# Substitutions in a minibinder against a Roadblock/LAMTOR2 domain-containing protein

Target, a Roadblock/LAMTOR2 domain-containing protein from Neptunomonas: MSQILTKLDKLSGSECSVLFSGTKPIASSFPKDKLLYLKLGHQAFTLIFKQATKTNPDYDEAHIQIGHYRLMCYRVNDTSLFIALLPERSEIHKAQRVLRESRPLFIKMIAKLTQASDKLKPAN

Starting binder: MEEEDLRRLAEIVEKLRRGEPANVEIPRGEIEDLEEAVRLAEEEFRRLRERSKGRRLPSKAGLRRDEDGKYYIFLTLSPAPLSFEREV

A model of the two together, with the target as the first chain:
Amino acid sequence: MSQILTKLDKLSGSECSVLFSGTKPIASSFPKDKLLYLKLGHQAFTLIFKQATKTNPDYDEAHIQIGHYRLMCYRVNDTSLFIALLPERSEIHKAQRVLRESRPLFIKMIAKLTQASDKLKPAN
Amino acid sequence: MEEEDLRRLAEIVEKLRRGEPANVEIPRGEIEDLEEAVRLAEEEFRRLRERSKGRRLPSKAGLRRDEDGKYYIFLTLSPAPLSFEREV
């Protein structure tokens, strides 16, 4: 799964990225020295979309510019976020297109990884 | 070296928790034509004003030109009063 994100990073120009299902990072290419960006970014974007979707439930993208990096977040569904750490000089529109076109991939990744988790739980 | 970036990000998280102004962008659309971009930004601002009654976010709409010369509309999350901003 992380190899998929590594390929996506090359296409989008991101340095690293992560796919969350709820609070769980189910796939990540973030190195150890960038984990604070991952943690704080997830907290920020969770709060952002909690507020923004009250205004318009269709809002699905948010950015934070923080000096040398831009955090770009795409809301895949109500409980899932994709977050990319982009260097300052990244081609932002290219990254936006790549990430939006990858929505079907993110949905498939989430389904695979949550199906595996659900198989470990008792049947209803 | 990256300590200032992380401090700014942590500050944004705390502002969002407290409902205080934070500089966060919510891009809306990718537009090549300036006149169309202006019309769409004004439409987004009108929608913000209509939908933001009794709500705090988003509070600002504007227009930004990227490195490719394309335009996109951005929205800023803030408890401040609604405003329109052009950055082109």
């Amino acid at each position: 799964m992380s190899q998929i994100l590594t390929k996506l990073d090359k296409l989008s120009g991101s340095e690293c990225s992560v796919l969350f299902s709820g609070t769980k990072p189910i796939a990540s290419s973030f190195p150890k020295d960038k984990l604070l960006y991952l943690k704080l970014g997830h907290q920020a974007f969770t709060l952002i979309f909690k507020q923004a979707t009250k205004t318009n439930p269709d809002y699905d993208e948010a950015h934070i510019q923080i000096g040398h990096y831009r955090l770009m977040c795409y809301r895949v569904n109500d409980t899932s976020l994709f977050i990319a750490l982009l260097p300052e000089r990244s081609e932002i529109h290219k990254a936006q297109r790549v990430l939006r076109e990858s929505r079907p991939l993110f949905i498939k990744m989430i389904a695979k990884l949550t199906q595996a988790s659900d198989k470990l739980k008792p049947a209803n | 070296m990256e300590e200032e970036d992380l401090r700014r990000l942590a500050e944004i998280v705390e502002k969002l928790r407290r409902g205080e102004p934070a500089n966060v962008e919510i891009p809306r659309g990718e537009i090549e034509d300036l006149e169309e971009a202006v019309r769409l930004a004004e439409e987004e601002f009108r929608r913000l004003r209509e939908r933001s009654k009794g709500r705090r976010l988003p509070s600002k709409a504007g227009l930004r030109r990227d490195e490719d010369g394309k335009y996109y509309i951005f929205l800023t999350l803030s408890p401040a009063p609604l405003s329109f901003e052009r950055e082109v």

All structures and binding outcomes described here come from computation, not experiment.

## Round 1: Leu9Ile and Arg64Leu

The predicted binding outlook for Leu9Ile with Arg64Leu is negative. Leu9, in the binder's first helix, lies against target Tyr37, Leu40, Ile64, Ile66 and Leu71, while binder Arg64, in the second strand, sits near the like-charged target Arg70. The variant cannot be placed reliably on the target, so neither change can be singled out. The starting design remains the incumbent.

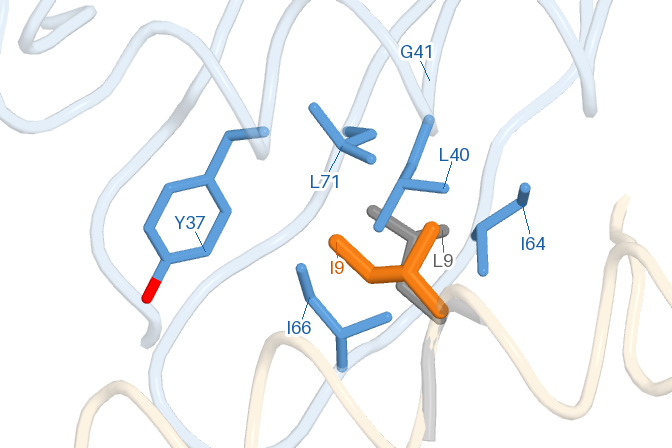
Leu9Ile near target Tyr37, Leu40, Ile64, Ile66 and Leu71, with the old side chain gray, the new one orange and target residues blue. Throughout, dashed lines are the polar contacts of just the one model drawn; the text follows the consensus of the predictions, so the two can differ.

## Round 2: Arg17Glu and Glu25Gln

Arg17Glu with Glu25Gln leaves predicted affinity about the same. In the first helix, binder residue 17 trades a hydrogen bond to target Gln43 for contact with Leu47. In the first strand, Gln25 keeps the backbone pairing with target His63 and replaces the salt bridge to Arg70 with a hydrogen bond, suggesting that the charge is dispensable. Neither substitution is kept.

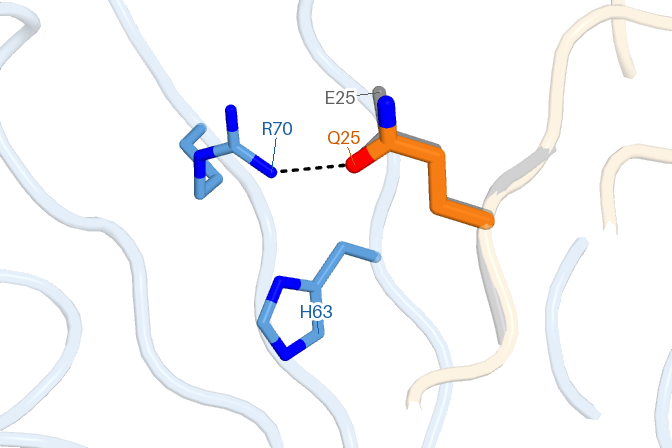
Glu25Gln beside target His63 and Arg70.

## Round 3: Glu2Phe and Arg28Phe

The computed outcome of Glu2Phe and Arg28Phe for target engagement is an improvement. Near the binder's N terminus, Glu2 forms a salt bridge with target Lys34 and touches Tyr37; Phe2 instead rests against His68 and Tyr69. In the first strand, Phe28 retains the arginine's contact with target Tyr59 and adds Asp58. Both rings plausibly benefit from aromatic neighbours, and both enter the incumbent.

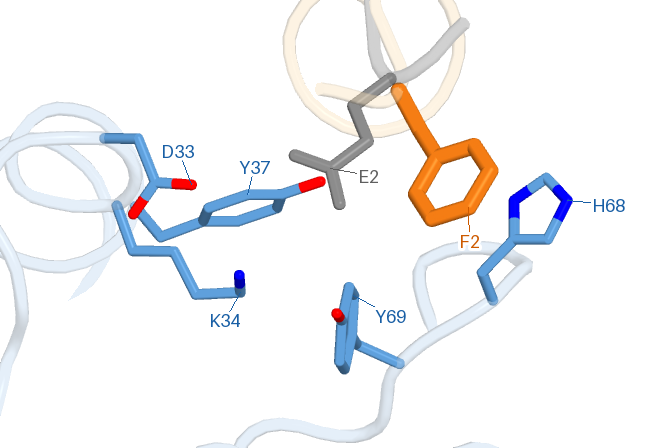
Glu2Phe with target Asp33, Lys34, Tyr37, His68 and Tyr69.

## Round 4: Phe2Asn and Ala10Met

If tested, Phe2Asn with Ala10Met is expected to come out behind the incumbent. Asn2 hydrogen-bonds to target His68 but gives up the ring's packing on His68 and Tyr69. In the first helix, Met10 makes fuller contact with target Leu40, which alanine only grazes. The lost aromatic packing may outweigh that gain, although the effects are not separated. The incumbent stands.

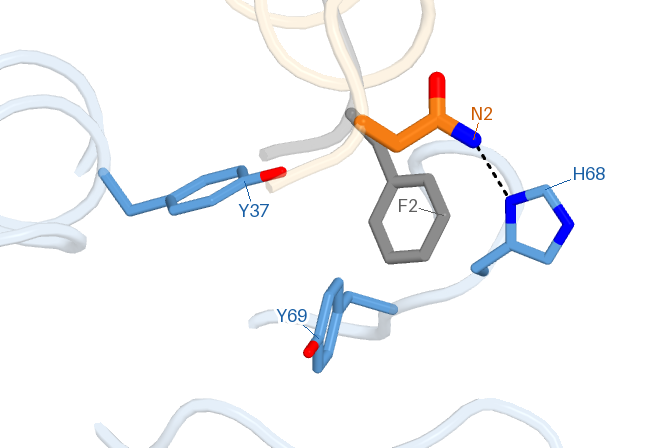
Phe2Asn near target Tyr37, His68 and Tyr69.

## Round 5: Leu16Glu and Glu67Lys

Modelled with the target, the variant carrying Leu16Glu and Glu67Lys appears to be a much weaker binder. Leu16, in the first helix, covers target Ala44, Leu47 and Ile48, and binder loop residue Glu67 touches target His93. No dependable complex emerges. A carboxylate would be costly to bury on that nonpolar patch, but the charge reversal at 67 may also contribute. Both are discarded.

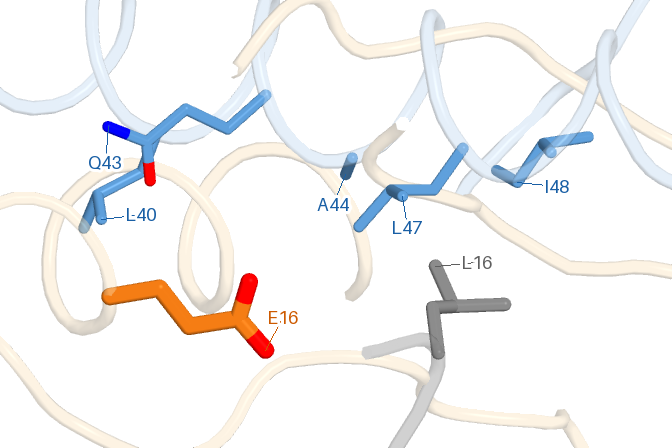
Leu16Glu laid onto the earlier design's pose, with target Leu40, Gln43, Ala44, Leu47 and Ile48.

## Round 6: Leu16Gln and Glu25Leu

For Leu16Gln with Glu25Leu, the model expects binding to fall sharply, and the binder's position becomes uncertain. Glutamine is uncharged but still too polar, perhaps, for the patch around target Leu47 and Ile48. Leu25 also removes the binder's salt bridge to target Arg70 without offering the hydrogen bond that Gln25 can make. The incumbent is unchanged.

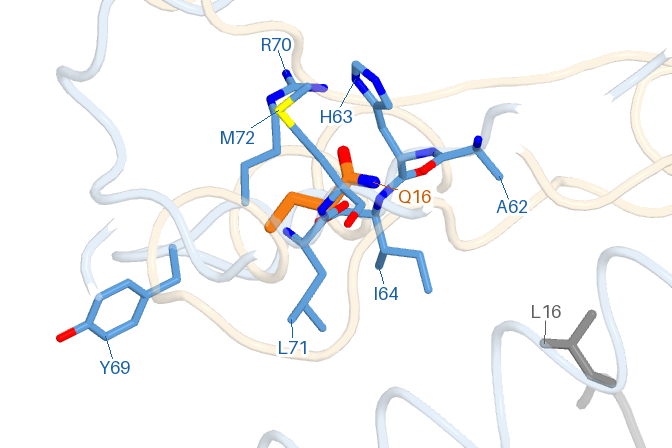
Leu16Gln laid onto the earlier design's pose, with target Ala62 to Ile64 and Tyr69 to Met72 drawn.

## Round 7: Pro27Ile and Arg56Phe

Pro27Ile with Arg56Phe has a positive predicted binding outlook. In the binder's first strand, Ile27 preserves packing on target Glu61 and His63 and adds a backbone hydrogen bond with Glu61. Proline lacks an amide hydrogen, so replacing it probably extends the strand pairing. Binder loop residue Arg56 has no persistent partner, whereas Phe56 reaches target Ile48 and Gln51. Both substitutions are carried forward.

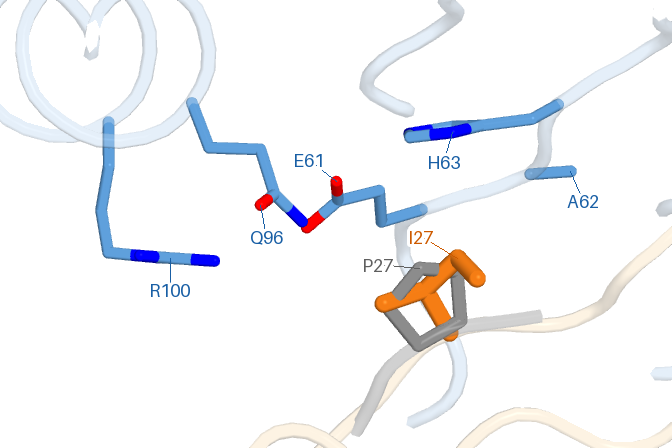
Pro27Ile with target Glu61, Ala62, His63, Gln96 and Arg100.

## Round 8: Glu25Asp and Ile27Asn

Glu25Asp and Ile27Asn together severely compromise predicted affinity. The backbone bonds to target His63 and Glu61 survive, but the shorter Asp25 loses the Arg70 salt bridge and Asn27 no longer lies against His63. Binder Arg47 and Arg51 also lose contact with target Thr55. Backbone pairing alone therefore seems insufficient, and the variant is set aside.

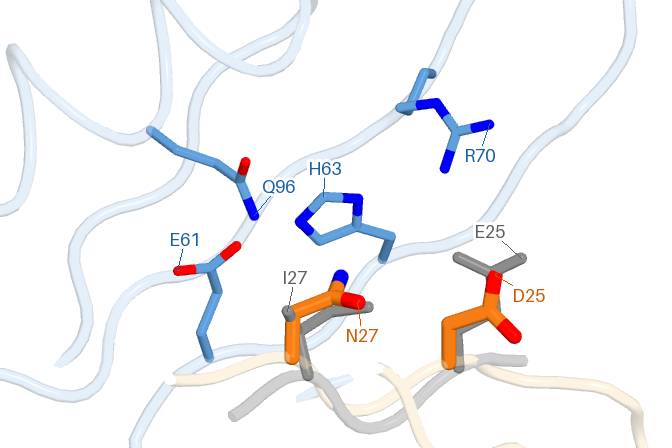
Ile27Asn and Glu25Asp with target Glu61, His63, Arg70 and Gln96.

## Round 9: Leu57Lys and Ala61Val

With Leu57Lys and Ala61Val, computed engagement of the target improves. Neither binder position, in a loop and the second strand respectively, holds a steady target contact before or after. Elsewhere, binder Phe56 gains target Thr55 and Tyr59, while the Glu25 salt bridge and the contacts of binder Arg47 and Leu48 with Thr55 lapse. The effect may be indirect, and the contacts do not settle its cause. This variant becomes the incumbent.

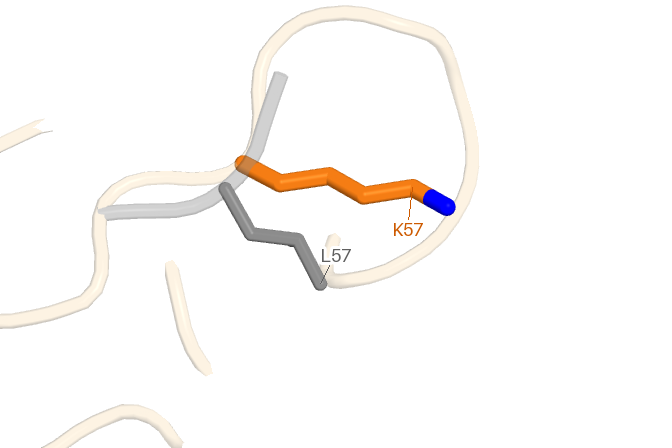
Leu57Lys, with no target residue close enough to be drawn.

## Round 10: Leu16Lys and Glu44Lys

In a test, Leu16Lys with Glu44Lys is predicted to finish far behind the incumbent. No trustworthy binding arrangement is found. Lys16 would bring charge to target Ala44, Leu47 and Ile48, consistent with a need for nonpolar character there. The variant also removes Glu44, in the binder's second helix, which hydrogen-bonds to target Asn56 and Tyr59. Neither change is retained.

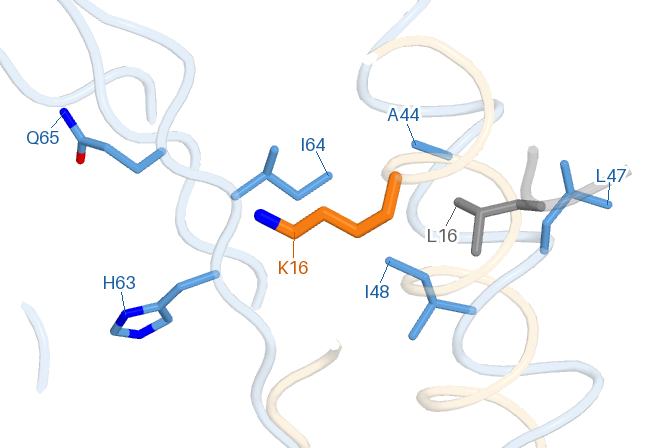
Leu16Lys laid onto the earlier design's pose, with target Ala44, Leu47, Ile48, His63, Ile64 and Gln65.

## Round 11: Ile12Thr and Glu44Pro

The modelled complex suggests that Ile12Thr with Glu44Pro binds far more weakly. Thr12, in the first helix, still touches target Ile64 but offers less nonpolar surface. Pro44 stays against target Tyr59, loses the hydrogen bonds to Asn56 and Tyr59, and may distort the second helix. Binder Phe56 also leaves target Ala52, Thr55 and Tyr59. The incumbent is kept.

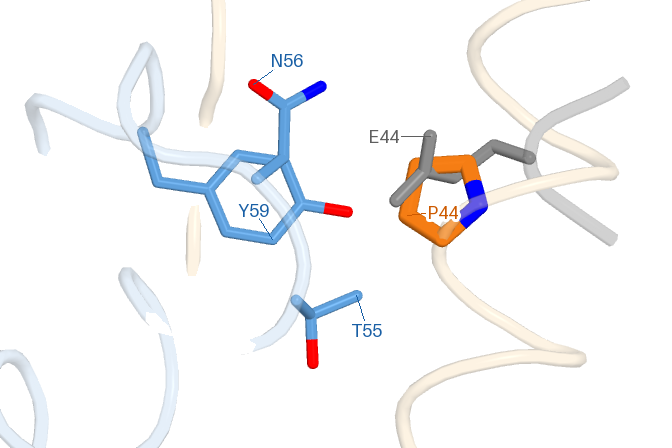
Glu44Pro beside target Thr55, Asn56 and Tyr59.

## Round 12: Met1Asn and Leu9Phe

The model expects a large drop in binding for Met1Asn with Leu9Phe. Binder residue 1 has no lasting target contact in either form. Phe9 occupies the leucine's site, gaining target Gly41 but losing Ile64, and binder Phe2 shifts from target His68 and Tyr69 to Tyr37. The larger ring may displace the start of the helix. The pair is dropped.

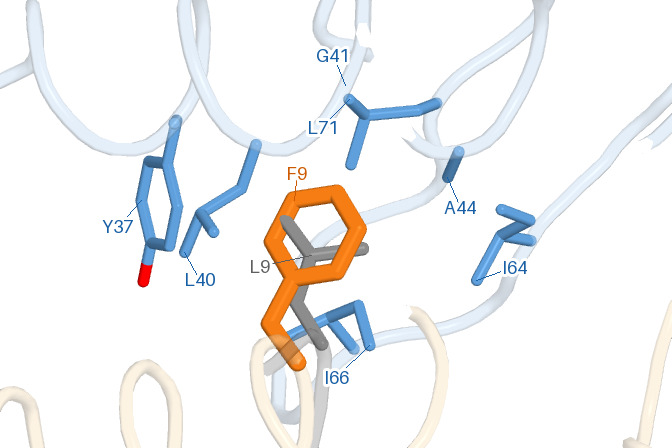
Leu9Phe among target Tyr37, Leu40, Gly41, Ala44, Ile64, Ile66 and Leu71.

## Round 13: Arg8His and Glu44His

For Arg8His with Glu44His, the computed binding outlook is unfavourable. Arg8, in the first helix, hydrogen-bonds to the backbone of target Ile66, whereas His8 only brushes Gln65 and Ile66. His44 keeps the bond to target Tyr59 but not Asn56, and binder Phe56 withdraws from target Thr55 and Tyr59. The lost hydrogen bonds may explain the decline. The incumbent holds.

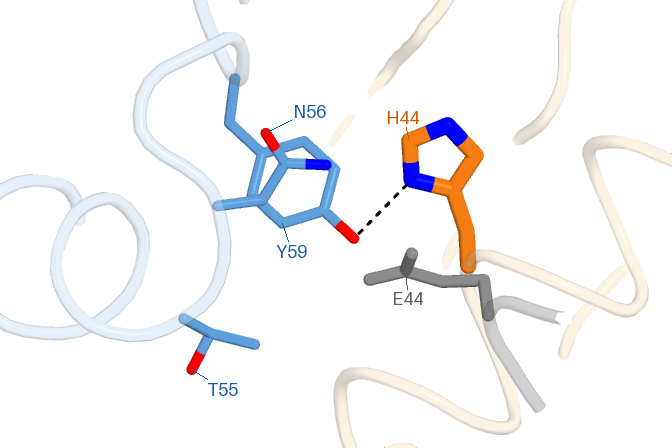
Glu44His beside target Thr55, Asn56 and Tyr59.

## Round 14: Leu9Pro and Glu44Ile

Leu9Pro with Glu44Ile greatly reduces predicted affinity and yields no reliable complex. Proline would probably disturb the binder's first helix and underfill the site around target Leu40 and Leu71. The Ile44 side chain cannot hydrogen-bond to target Asn56 or Tyr59. Either change could be responsible, and neither is adopted.

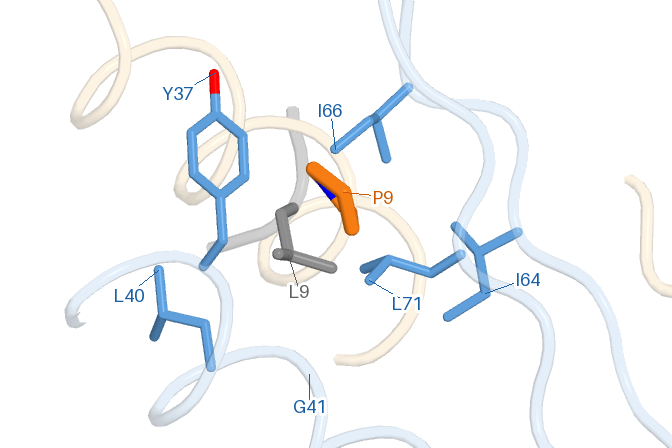
Leu9Pro laid onto the earlier design's pose, with target Tyr37, Leu40, Gly41, Ile64, Ile66 and Leu71.

## Round 15: Asn23Asp and Glu67Asp

The predicted result of Asn23Asp and Glu67Asp is better engagement of the target. Binder loop residue 23 remains marginal, now skimming target His63 as well as Ile64. Asp67 keeps contact with target His93 and takes over a salt bridge to Arg97 from binder Asp68. Binder Asp66 gains a salt bridge, and Tyr72 a hydrogen bond, with target Arg100. A better match to this basic helix may underlie the gain. Both substitutions join the incumbent.

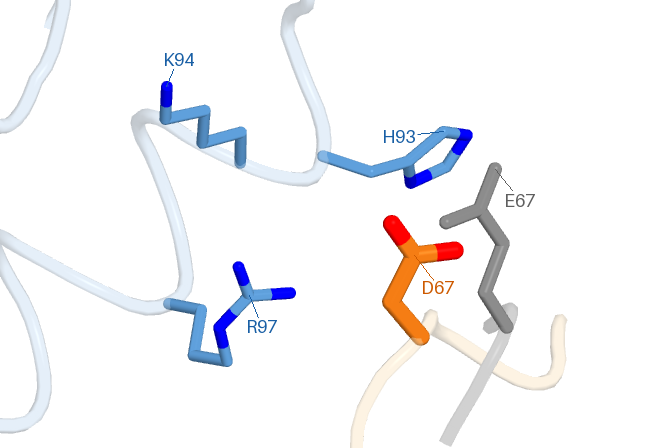
Glu67Asp near target His93, Lys94 and Arg97.

## Round 16: Leu6Ile and Leu9Glu

Leu6Ile with Leu9Glu should, by prediction, test well behind the incumbent. Leu6, in the first helix, contacts target Leu36 and Tyr37, and Leu9 meets Leu40, Ile64, Ile66 and Leu71. The variant has no well-defined placement. Burying glutamate among these nonpolar residues is the likelier problem, although the conservative change at 6 is not tested alone. Both are rejected.

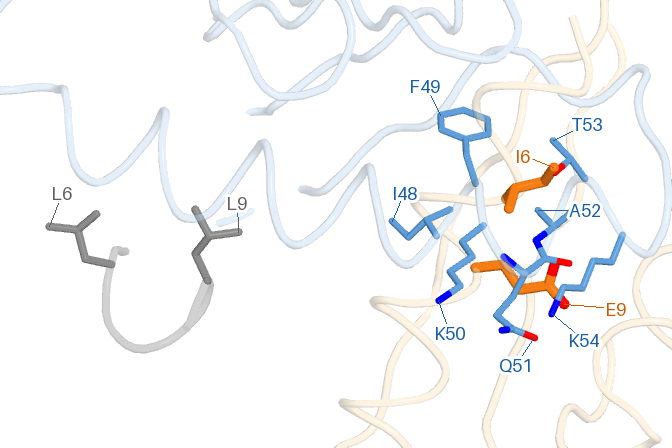
Leu9Glu and Leu6Ile laid onto the earlier design's pose, with target Ile48 to Lys54 drawn.

## Round 17: Leu9Arg and Glu25Ile

Modelled against the target, the Leu9Arg and Glu25Ile variant seems a far weaker binder, with no convincing pose. Arg9 would force a long, charged side chain into the nonpolar site around target Leu40. Binder Glu25 now contacts the target only through backbone pairing with His63, which isoleucine could in principle preserve, so position 9 is the stronger suspect. The incumbent stays.

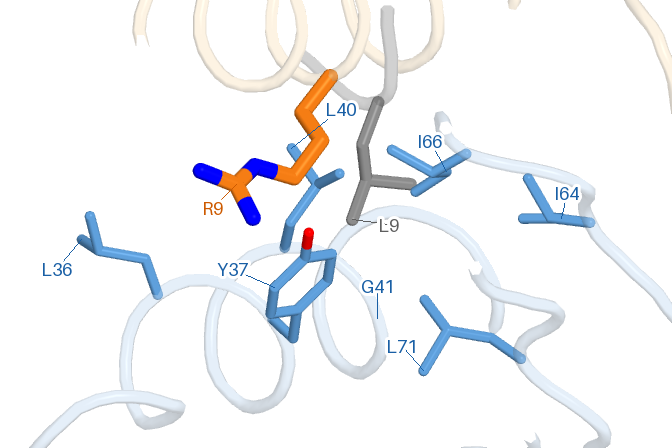
Leu9Arg with target Leu36, Tyr37, Leu40, Gly41, Ile64, Ile66 and Leu71.

## Final design

The best design is the incumbent from round 15: MFEEDLRRLAEIVEKLRRGEPADVEIIFGEIEDLEEAVRLAEEEFRRLRERSKGRFKPSKVGLRRDDDGKYYIFLTLSPAPLSFEREV

It carries Glu2Phe, Asn23Asp, Pro27Ile, Arg28Phe, Arg56Phe, Leu57Lys, Ala61Val and Glu67Asp. It is predicted to bind far better than the starting design, and its interface is modelled with confidence.

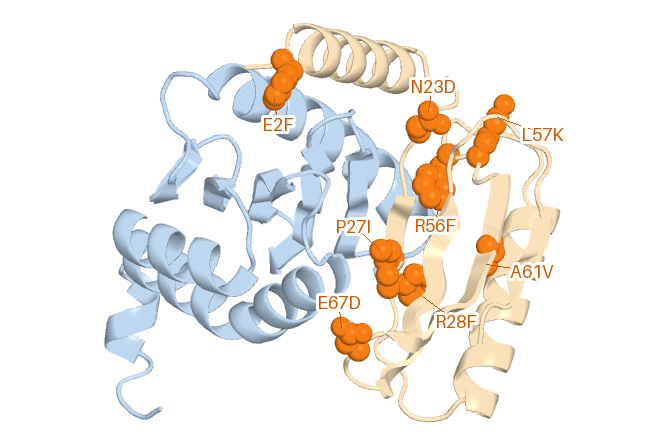
The whole final complex, with the target pale blue, the binder pale orange and side chains that differ from the start as orange spheres.

## What the predictions favor

Because substitutions come in pairs, preferences at single positions are inferences. The predictions favor a nonpolar face on the binder's first helix, with Leu9 against target Leu40, Ile64, Ile66 and Leu71, and Leu16 against Ala44, Leu47 and Ile48. Leu6, Ile12 and Val13 flank them. Every variant replacing Leu9 fares worse, even with isoleucine or phenylalanine, suggesting that shape matters as well as hydrophobicity.

They also favor backbone pairing of binder residues 25 and 27 with target His63 and Glu61, with isoleucine at 27 and glutamate at 25, where glutamine appears tolerated. Phenylalanine suits binder position 2, beside target His68 and Tyr69, and positions 28 and 56, around target Tyr59. Polar support comes from binder Glu44, bonded to target Asn56 and Tyr59, and from binder Asp66 and Asp67, facing target Arg100 and Arg97.

The changes to avoid, on these predictions, are polar or charged residues at binder position 16, any of the tested replacements for Leu9 or Glu44, proline within the contacting helices, and trimming the side-chain contacts of the paired strand.